Engineer: An arginine juts from the target's sheet, beside a patch of leucine and isoleucine. The target is an AtuA-like ferredoxin-fold domain-containing protein from Actinomycetes, and the binder is an 84-residue minibinder.

Target sequence: MTVVTRRLWDIAHARAGDKGDSSILLLRTYPGEDFGTLVAVLTVARVAEHFQVPADAVSITPVPRLSALTLVVRGGLAGGVTRSPRVDPHGKTLSGHLLDLRVPWPVSDRHPDVEAS

Starting binder: DNEENKEFIEIFARLFTDLIEEARAEGIDVPFDTPIEFGDLELIIKAAPADDDDGDLTLTLNLIDKKTGEILTLKIKIPREAAQ

Structure prediction before any mutation:
């Protein structure tokens, strides 16, 4: 019915690791957030666009028991376009990039009230 | 190759150990069984009660390379946390 835009930052927290050109991310909803909605709106197409990779480079697997999504992104940008950072796996940097993604979020319990003048 | 797959399985193991510890602190029940496919790899992650007394979990990761048929297995014991 009504759809708002939300950042993943407000819906879930994330952890990340990387190996070669692949990023592995776990995204877990905060208590009270609707995991099923997150699964529905966080599509491969949105993630691929956000990381600037082809759709076939993205894998998203739900772990419903833990309210978590596992993402594998091959060839993703890790904040720098000029070199691979071999100094340290920047899990927080990769997580922060993911959490900046905006998704449409249906809000069915909200009545659209017209403010009386 | 085999060394790259070992690094993959170890990254998944660390991330899932942290996830499981977080979920247990929130009172969420395990076990679970999650197949993950990406590229030519299939990873099956299972968490189940350990055979010992009380509260430990065994996390088992099986990584199957569909291209070569090779299988890597990693088992980790996640001790019961003294959380209240």
């Amino acid at each position: 019915m009504t759809v708002v835009t939300r950042r993943l930052w407000d819906i879930a927290h994330a952890r990340a690791g990387d190996k070669g050109d692949s990023s592995i991310l776990l995204l877990r909803t905060y208590p009270g957030e609707d995991f099923g909605t997150l699964v529905a709106v966080l599509t491969v197409a949105r993630v691929a666009e956000h990381f600037q990779v082809p759709a076939d480079a993205v894998s998203i697997t739900p772990v419903p028991r833990l309210s978590a999504l596992t993402l594998v992104v091959r060839g993703g940008l890790a904040g720098g376009v000029t070199r691979s950072p071999r100094v340290d796996p920047h899990g927080k940097t990769l997580s922060g990039h993911l959490l900046d993604l905006r998704v449409p979020w249906p809000v069915s319990d909200r009545h659209p009230d017209v403010e009386a003048s | 190759d085999n060394e790259e797959n070992k690094e993959f399985i170890e990254i998944f193991a660390r991330l899932f150990t942290d996830l499981i510890e977080e979920a247990r602190a929130e009172g969420i029940d395990v076990p679970f069984d999650t197949p993950i496919e990406f590229g030519d790899l299939e990873l099956i992650i299972k968490a189940a009660p350990a055979d010992d007394d009380d509260g430990d979990l065994t996390l088992t990761l099986n990584l199957i390379d569909k291209k070569t048929g090779e299988i890597l297995t990693l088992k980790i014991k996640i001790p019961r946390e003294a959380a209240q």

Analyst: Every structure and outcome here is computed rather than measured, and may be mistaken.

Engineer: Each step builds on the current lead, initially the starting binder. On its first helix, F8 rests against target K19, S22 and I24, and L19 against target L26, R28, L66 and A68. Categorise F8I/L19I.

Analyst: Predicted affinity-neutral, so the lead stands. Binder I8 only grazes the target, while I19 keeps target L26 and R28. The lost contacts seem dispensable.

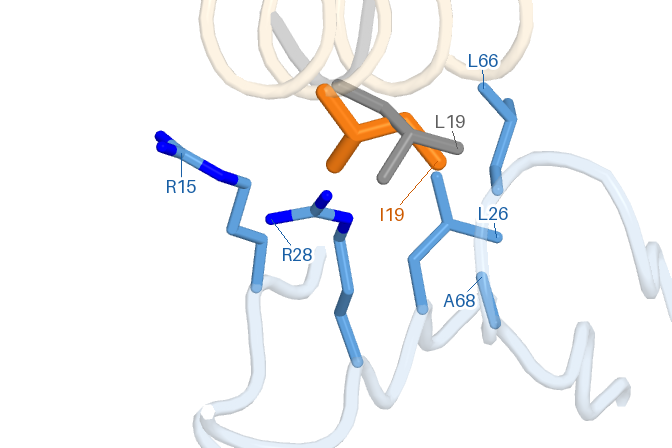
L19I beside target L26, R28 and L66, with the old side chain gray, the new one orange and target residues blue. Throughout, dashed lines are the polar contacts of just the one model drawn; the text goes by what most predictions agree on, which may be fewer bonds.

Engineer: Helix residue F16 meets target L26 and V63; strand residue E37 hydrogen-bonds to target S59 through the backbone. Which direction does affinity move with F16K/E37A?

Analyst: Sharply downward, in the prediction. The binder shifts, its K16 finds no stable partner, and A37 bonds to target T70 instead. Lysine probably suits this hydrophobic patch poorly, though either substitution could contribute.

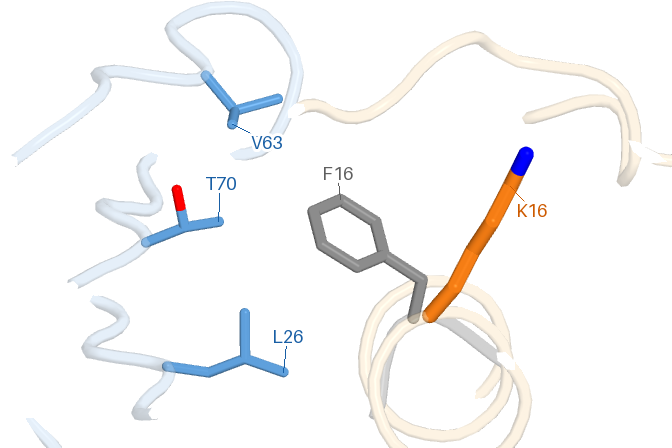
F16K with target L26, V63 and T70.

Engineer: Tell me whether F8L/E37Q, changing that same ring by target I24 and the residue bonded to target S59, affects binding.

Analyst: It isn't predicted to. Binder L8 keeps only target K19, and Q37 brushes S59. Binder F38 picks up target S22 and I24, perhaps compensating.

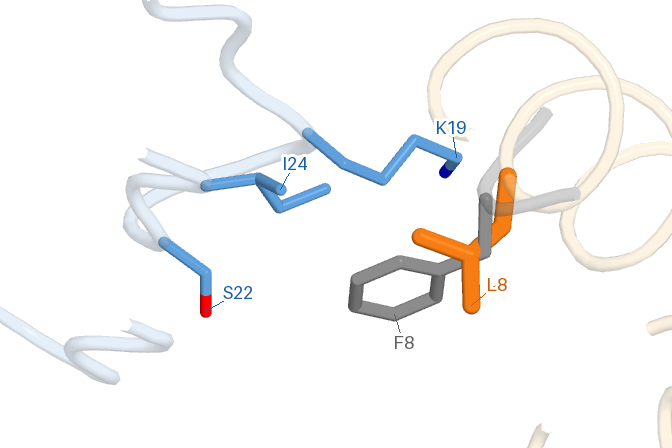
F8L with target K19, S22 and I24.

Engineer: Helix residue F12 touches target I24; loop residue I28 skims target R28, R65 and L66. Were the binder to carry F12H/I28L, how would it fare?

Analyst: Likely on par with the lead. Binder H12 still meets target I24, and L28 stays peripheral. Another flat ring may be enough.

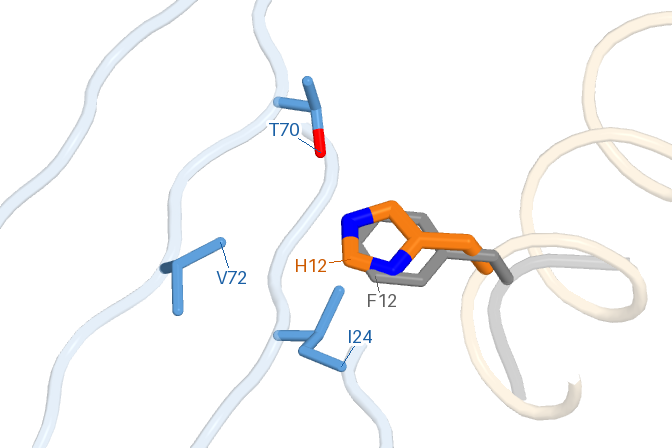
F12H with target I24, T70 and V72.

Engineer: Helix residue E22 forms salt bridges with target R15 and R28; loop residue G39 hardly reaches target R74. Categorise E22Q/G39L.

Analyst: Strongly affinity-reducing, as modelled. The binder repositions, with Q22 merely hydrogen-bonding to target R15 and L39 making no lasting contact. Lost charge pairing is plausible, but so is lost glycine flexibility.

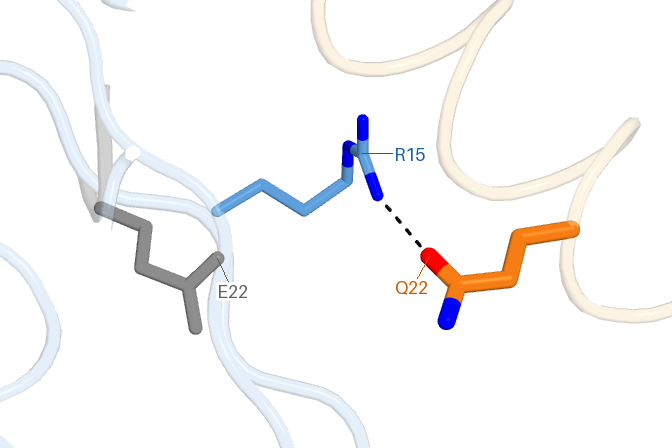
E22Q by target R15, with the old binder laid onto the new pose.

Engineer: Binder F12 lies against target I24, and strand residue T34 grazes target T61, P62 and V63. Which way does F12M/T34D move affinity?

Analyst: Far downward, by prediction. Binder M12 and D34 scarcely reach the target, and F32 loses target V63. Losing the ring or placing charge beside valine could explain it.

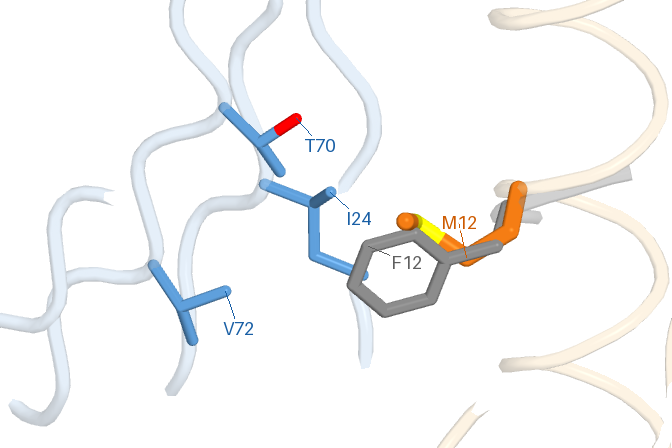
F12M with target I24, T70 and V72.

Engineer: Binder E37 has its backbone bond to target S59; N62, on the third strand, has no regular partner. Tell me whether E37P/N62S affects binding.

Analyst: It seems to: predicted binding improves, and this becomes the current lead. Binder P37 keeps the bond, S62 stays uninvolved, and F16 gains target L66. Proline may stiffen the strand, but neither substitution is isolated.

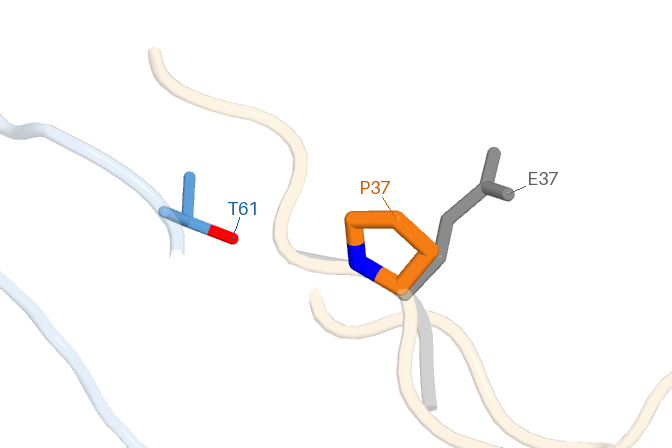
E37P beside target T61.

Engineer: On the helix, E7 pairs with target K19 and E26 with target R28. How would a binder carrying E7R/E26M fare?

Analyst: Likely worse than the lead. Binder R7 still touches target K19, and M26 just skims target R28. A new salt bridge from binder D29 to target R65 apparently cannot replace those lost.

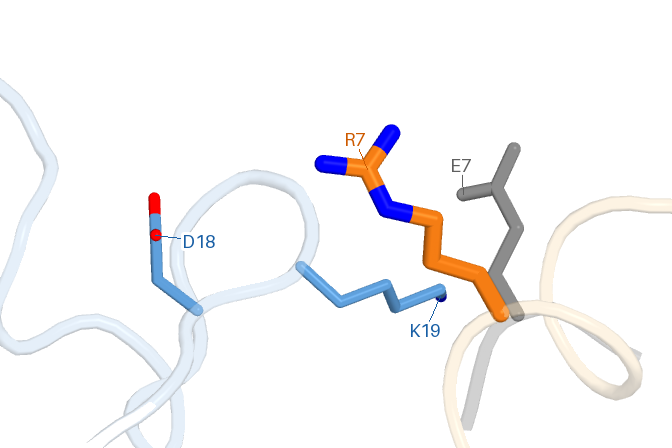
E7R with target D18 and K19.

Engineer: Helix residue E4 also pairs with target K19, while F8 covers target K19, S22 and I24. Categorise E4R/F8D.

Analyst: Predicted to be strongly affinity-reducing. Binder R4 disengages; D8 pairs with target K19 but abandons S22 and I24. Since isoleucine and leucine were tolerated there, lost hydrophobicity may matter, as may the charge reversal at position 4.

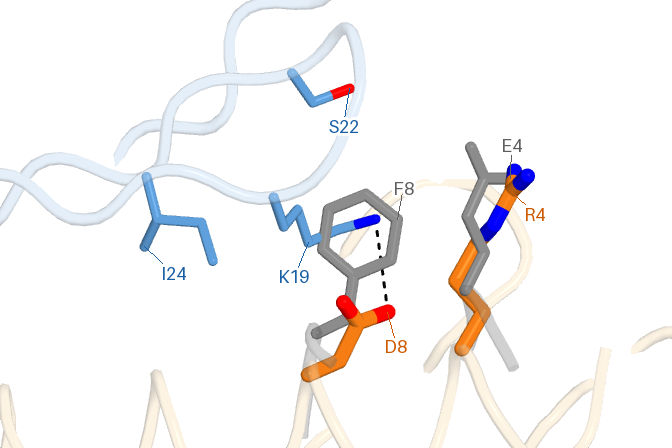
E4R/F8D with target K19, S22 and I24.

Engineer: Binder E7 pairs with target K19, and L15, mid-helix, nestles among target R15, A16, I24 and L26. Where does E7K/L15E send affinity?

Analyst: Steeply downward, in the model. Binder K7 loses contact, and E15 keeps only target L26. Lysine probably repels lysine, while glutamate is costly to bury.

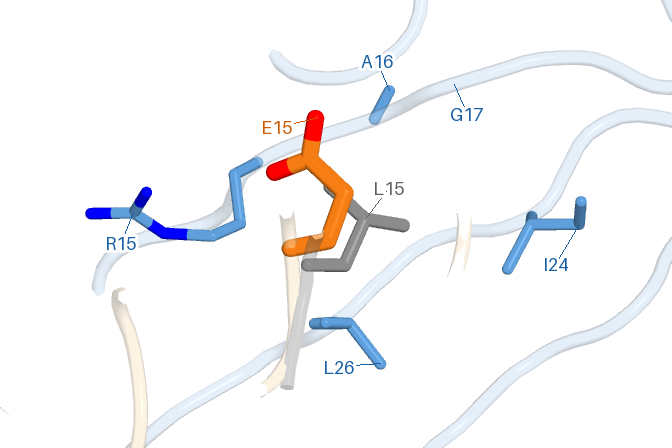
L15E with target R15, A16, I24 and L26.

Engineer: Binder L19 contacts target L26, R28 and L66; binder I28 brushes target R28 and R65. Tell me whether L19E/I28D affects binding.

Analyst: It doesn't appear to, in the prediction. Binder E19 bonds to target H13, R15 and R28, and D28 pairs with target R28. Binder E22 loses that arginine, so the acids may simply compete.

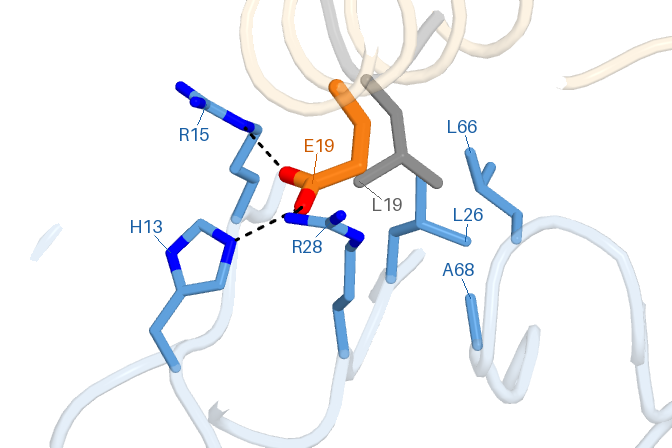
L19E with target H13, R15, L26 and R28.

Engineer: Binder L15 sits by target A16 and I24, and E22 bridges target R15 and R28. How would L15Q/E22R fare?

Analyst: Likely far worse. Binder Q15 makes only glancing contact, and R22 approaches the like charge of target R15. Poor packing and repulsion could both contribute.

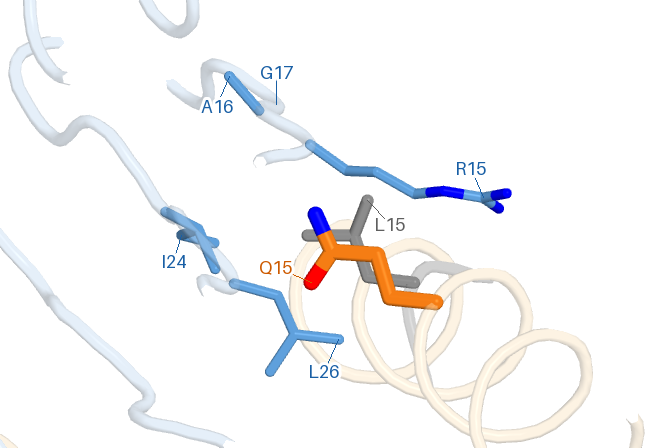
L15Q with target R15, A16, I24 and L26.

Engineer: Binder L19 touches target L26, R28 and L66, and loop residue P31 has a backbone bond to target R65. Categorise L19V/P31L.

Analyst: Predicted affinity-enhancing, making it the current lead. Binder V19 keeps target L26 and L66, L31 only brushes target R65, and I20 gains target L66. Smaller valine may let the helix settle, but the contacts don't clearly explain the gain.

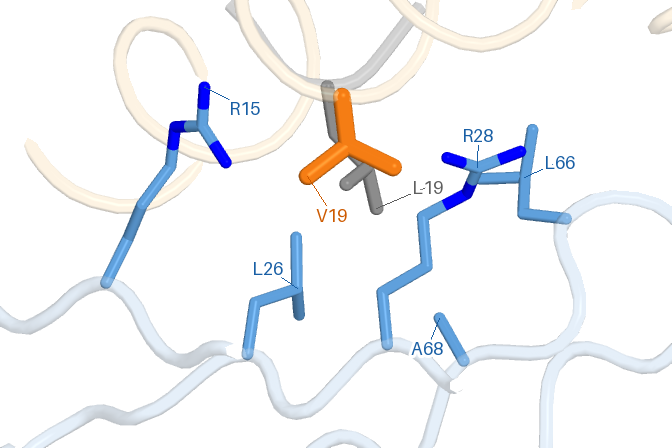
L19V with target L26, R28 and L66.

Engineer: Helix residue A23 grazes target R28 and L66, and T34 grazes target T61 through V63. Which direction does affinity take with A23T/T34V?

Analyst: Nowhere; it is expected to stay put. Binder T23 bonds to target R28 and touches L66, while V34 meets target V63. Binder E22 loses a hydrogen bond to target H13, possibly offsetting these gains.

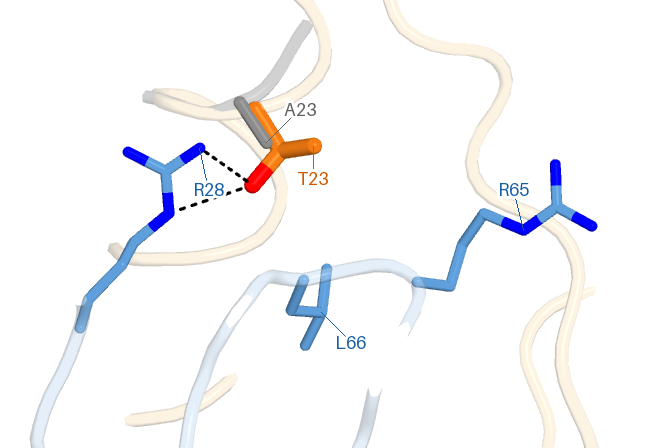
A23T with target R28, R65 and L66.

Engineer: Binder L15 rests on target R15, A16 and I24; loop residue D29 has a backbone bond to target R65. Tell me whether L15N/D29N affects binding.

Analyst: It seems to: predicted binding weakens greatly. Binder N15 bonds to target A16's backbone but loses I24, while N29 keeps its bond. As with glutamate and glutamine, polarity at position 15 is the likely problem.

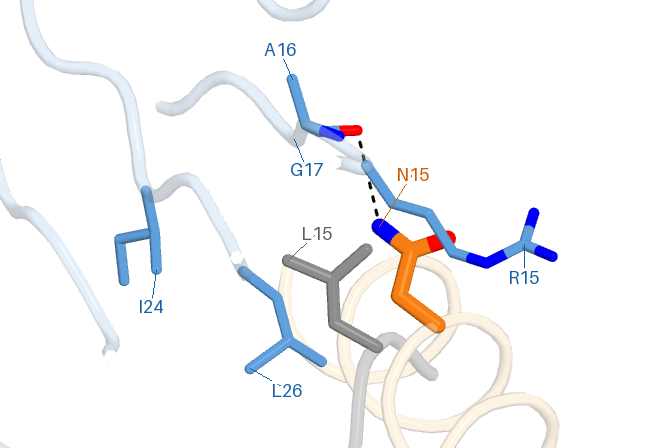
L15N with target R15, A16 and I24.

Engineer: Binder A23 lightly touches target R28 and L66, and binder I28 skims target R28 and R65. How would A23T/I28R fare?

Analyst: Likely level with the lead. Binder T23 again meets target R28 and L66. The binder's new arginine bonds to target S67 and R65's backbone, but repulsion from target R28 may cancel the benefit.

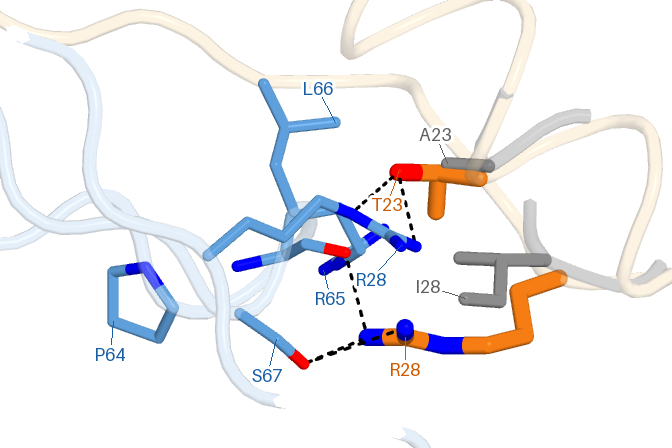
A23T/I28R with target R28, R65, L66 and S67.

Engineer: Binder I28 has those light arginine contacts, and D29 its backbone bond to target R65. Categorise I28R/D29N.

Analyst: Affinity-neutral, as computed. The new arginine bonds to the backbone of target P64 and R65, again near target R28's charge, and binder N29 bonds to R65. This loop seems tolerant, which further implicates L15N in the earlier drop.

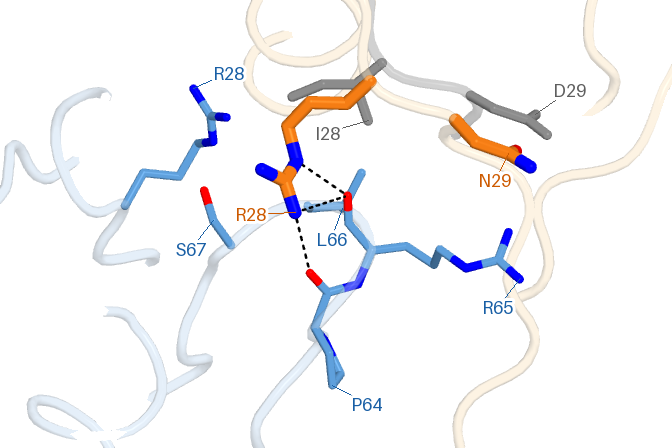
I28R/D29N with target R28, P64 and R65.

Engineer: Which design is best overall?

Analyst: The one carrying L19V/P31L/E37P/N62S, predicted to bind far better than the start, with a confidently modelled interface.

Final binder: DNEENKEFIEIFARLFTDVIEEARAEGIDVLFDTPIPFGDLELIIKAAPADDDDGDLTLTLSLIDKKTGEILTLKIKIPREAAQ

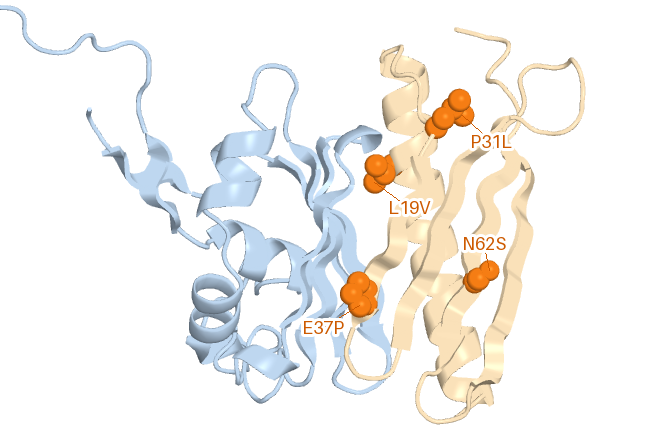
The final complex, target pale blue and binder pale orange, with changed side chains as orange spheres.

Engineer: What does this target want from a binder?

Analyst: The predictions favor a helix with a hydrophobic face: binder L15 over target A16 and I24, F16 against target L26, V63 and L66, a hydrophobic residue at position 8 and a ring at 12. Acids flank that face, with binder E4 and E7 near target K19, and D18, E22 and E26 facing target R15 and R28. Alongside, binder F32, I36 and F38 cover target V63, T61 and V72, and P37 bonds to target S59.

Binder positions 19 and 28 accept varied side chains, and extra hydrogen bonds or salt bridges there bring no predicted gain. The predictions argue against polar residues at binder position 15, charges at 8, 16 or 34, and removing or reversing the helix's acids. Because substitutions came in pairs, each individual preference remains an inference.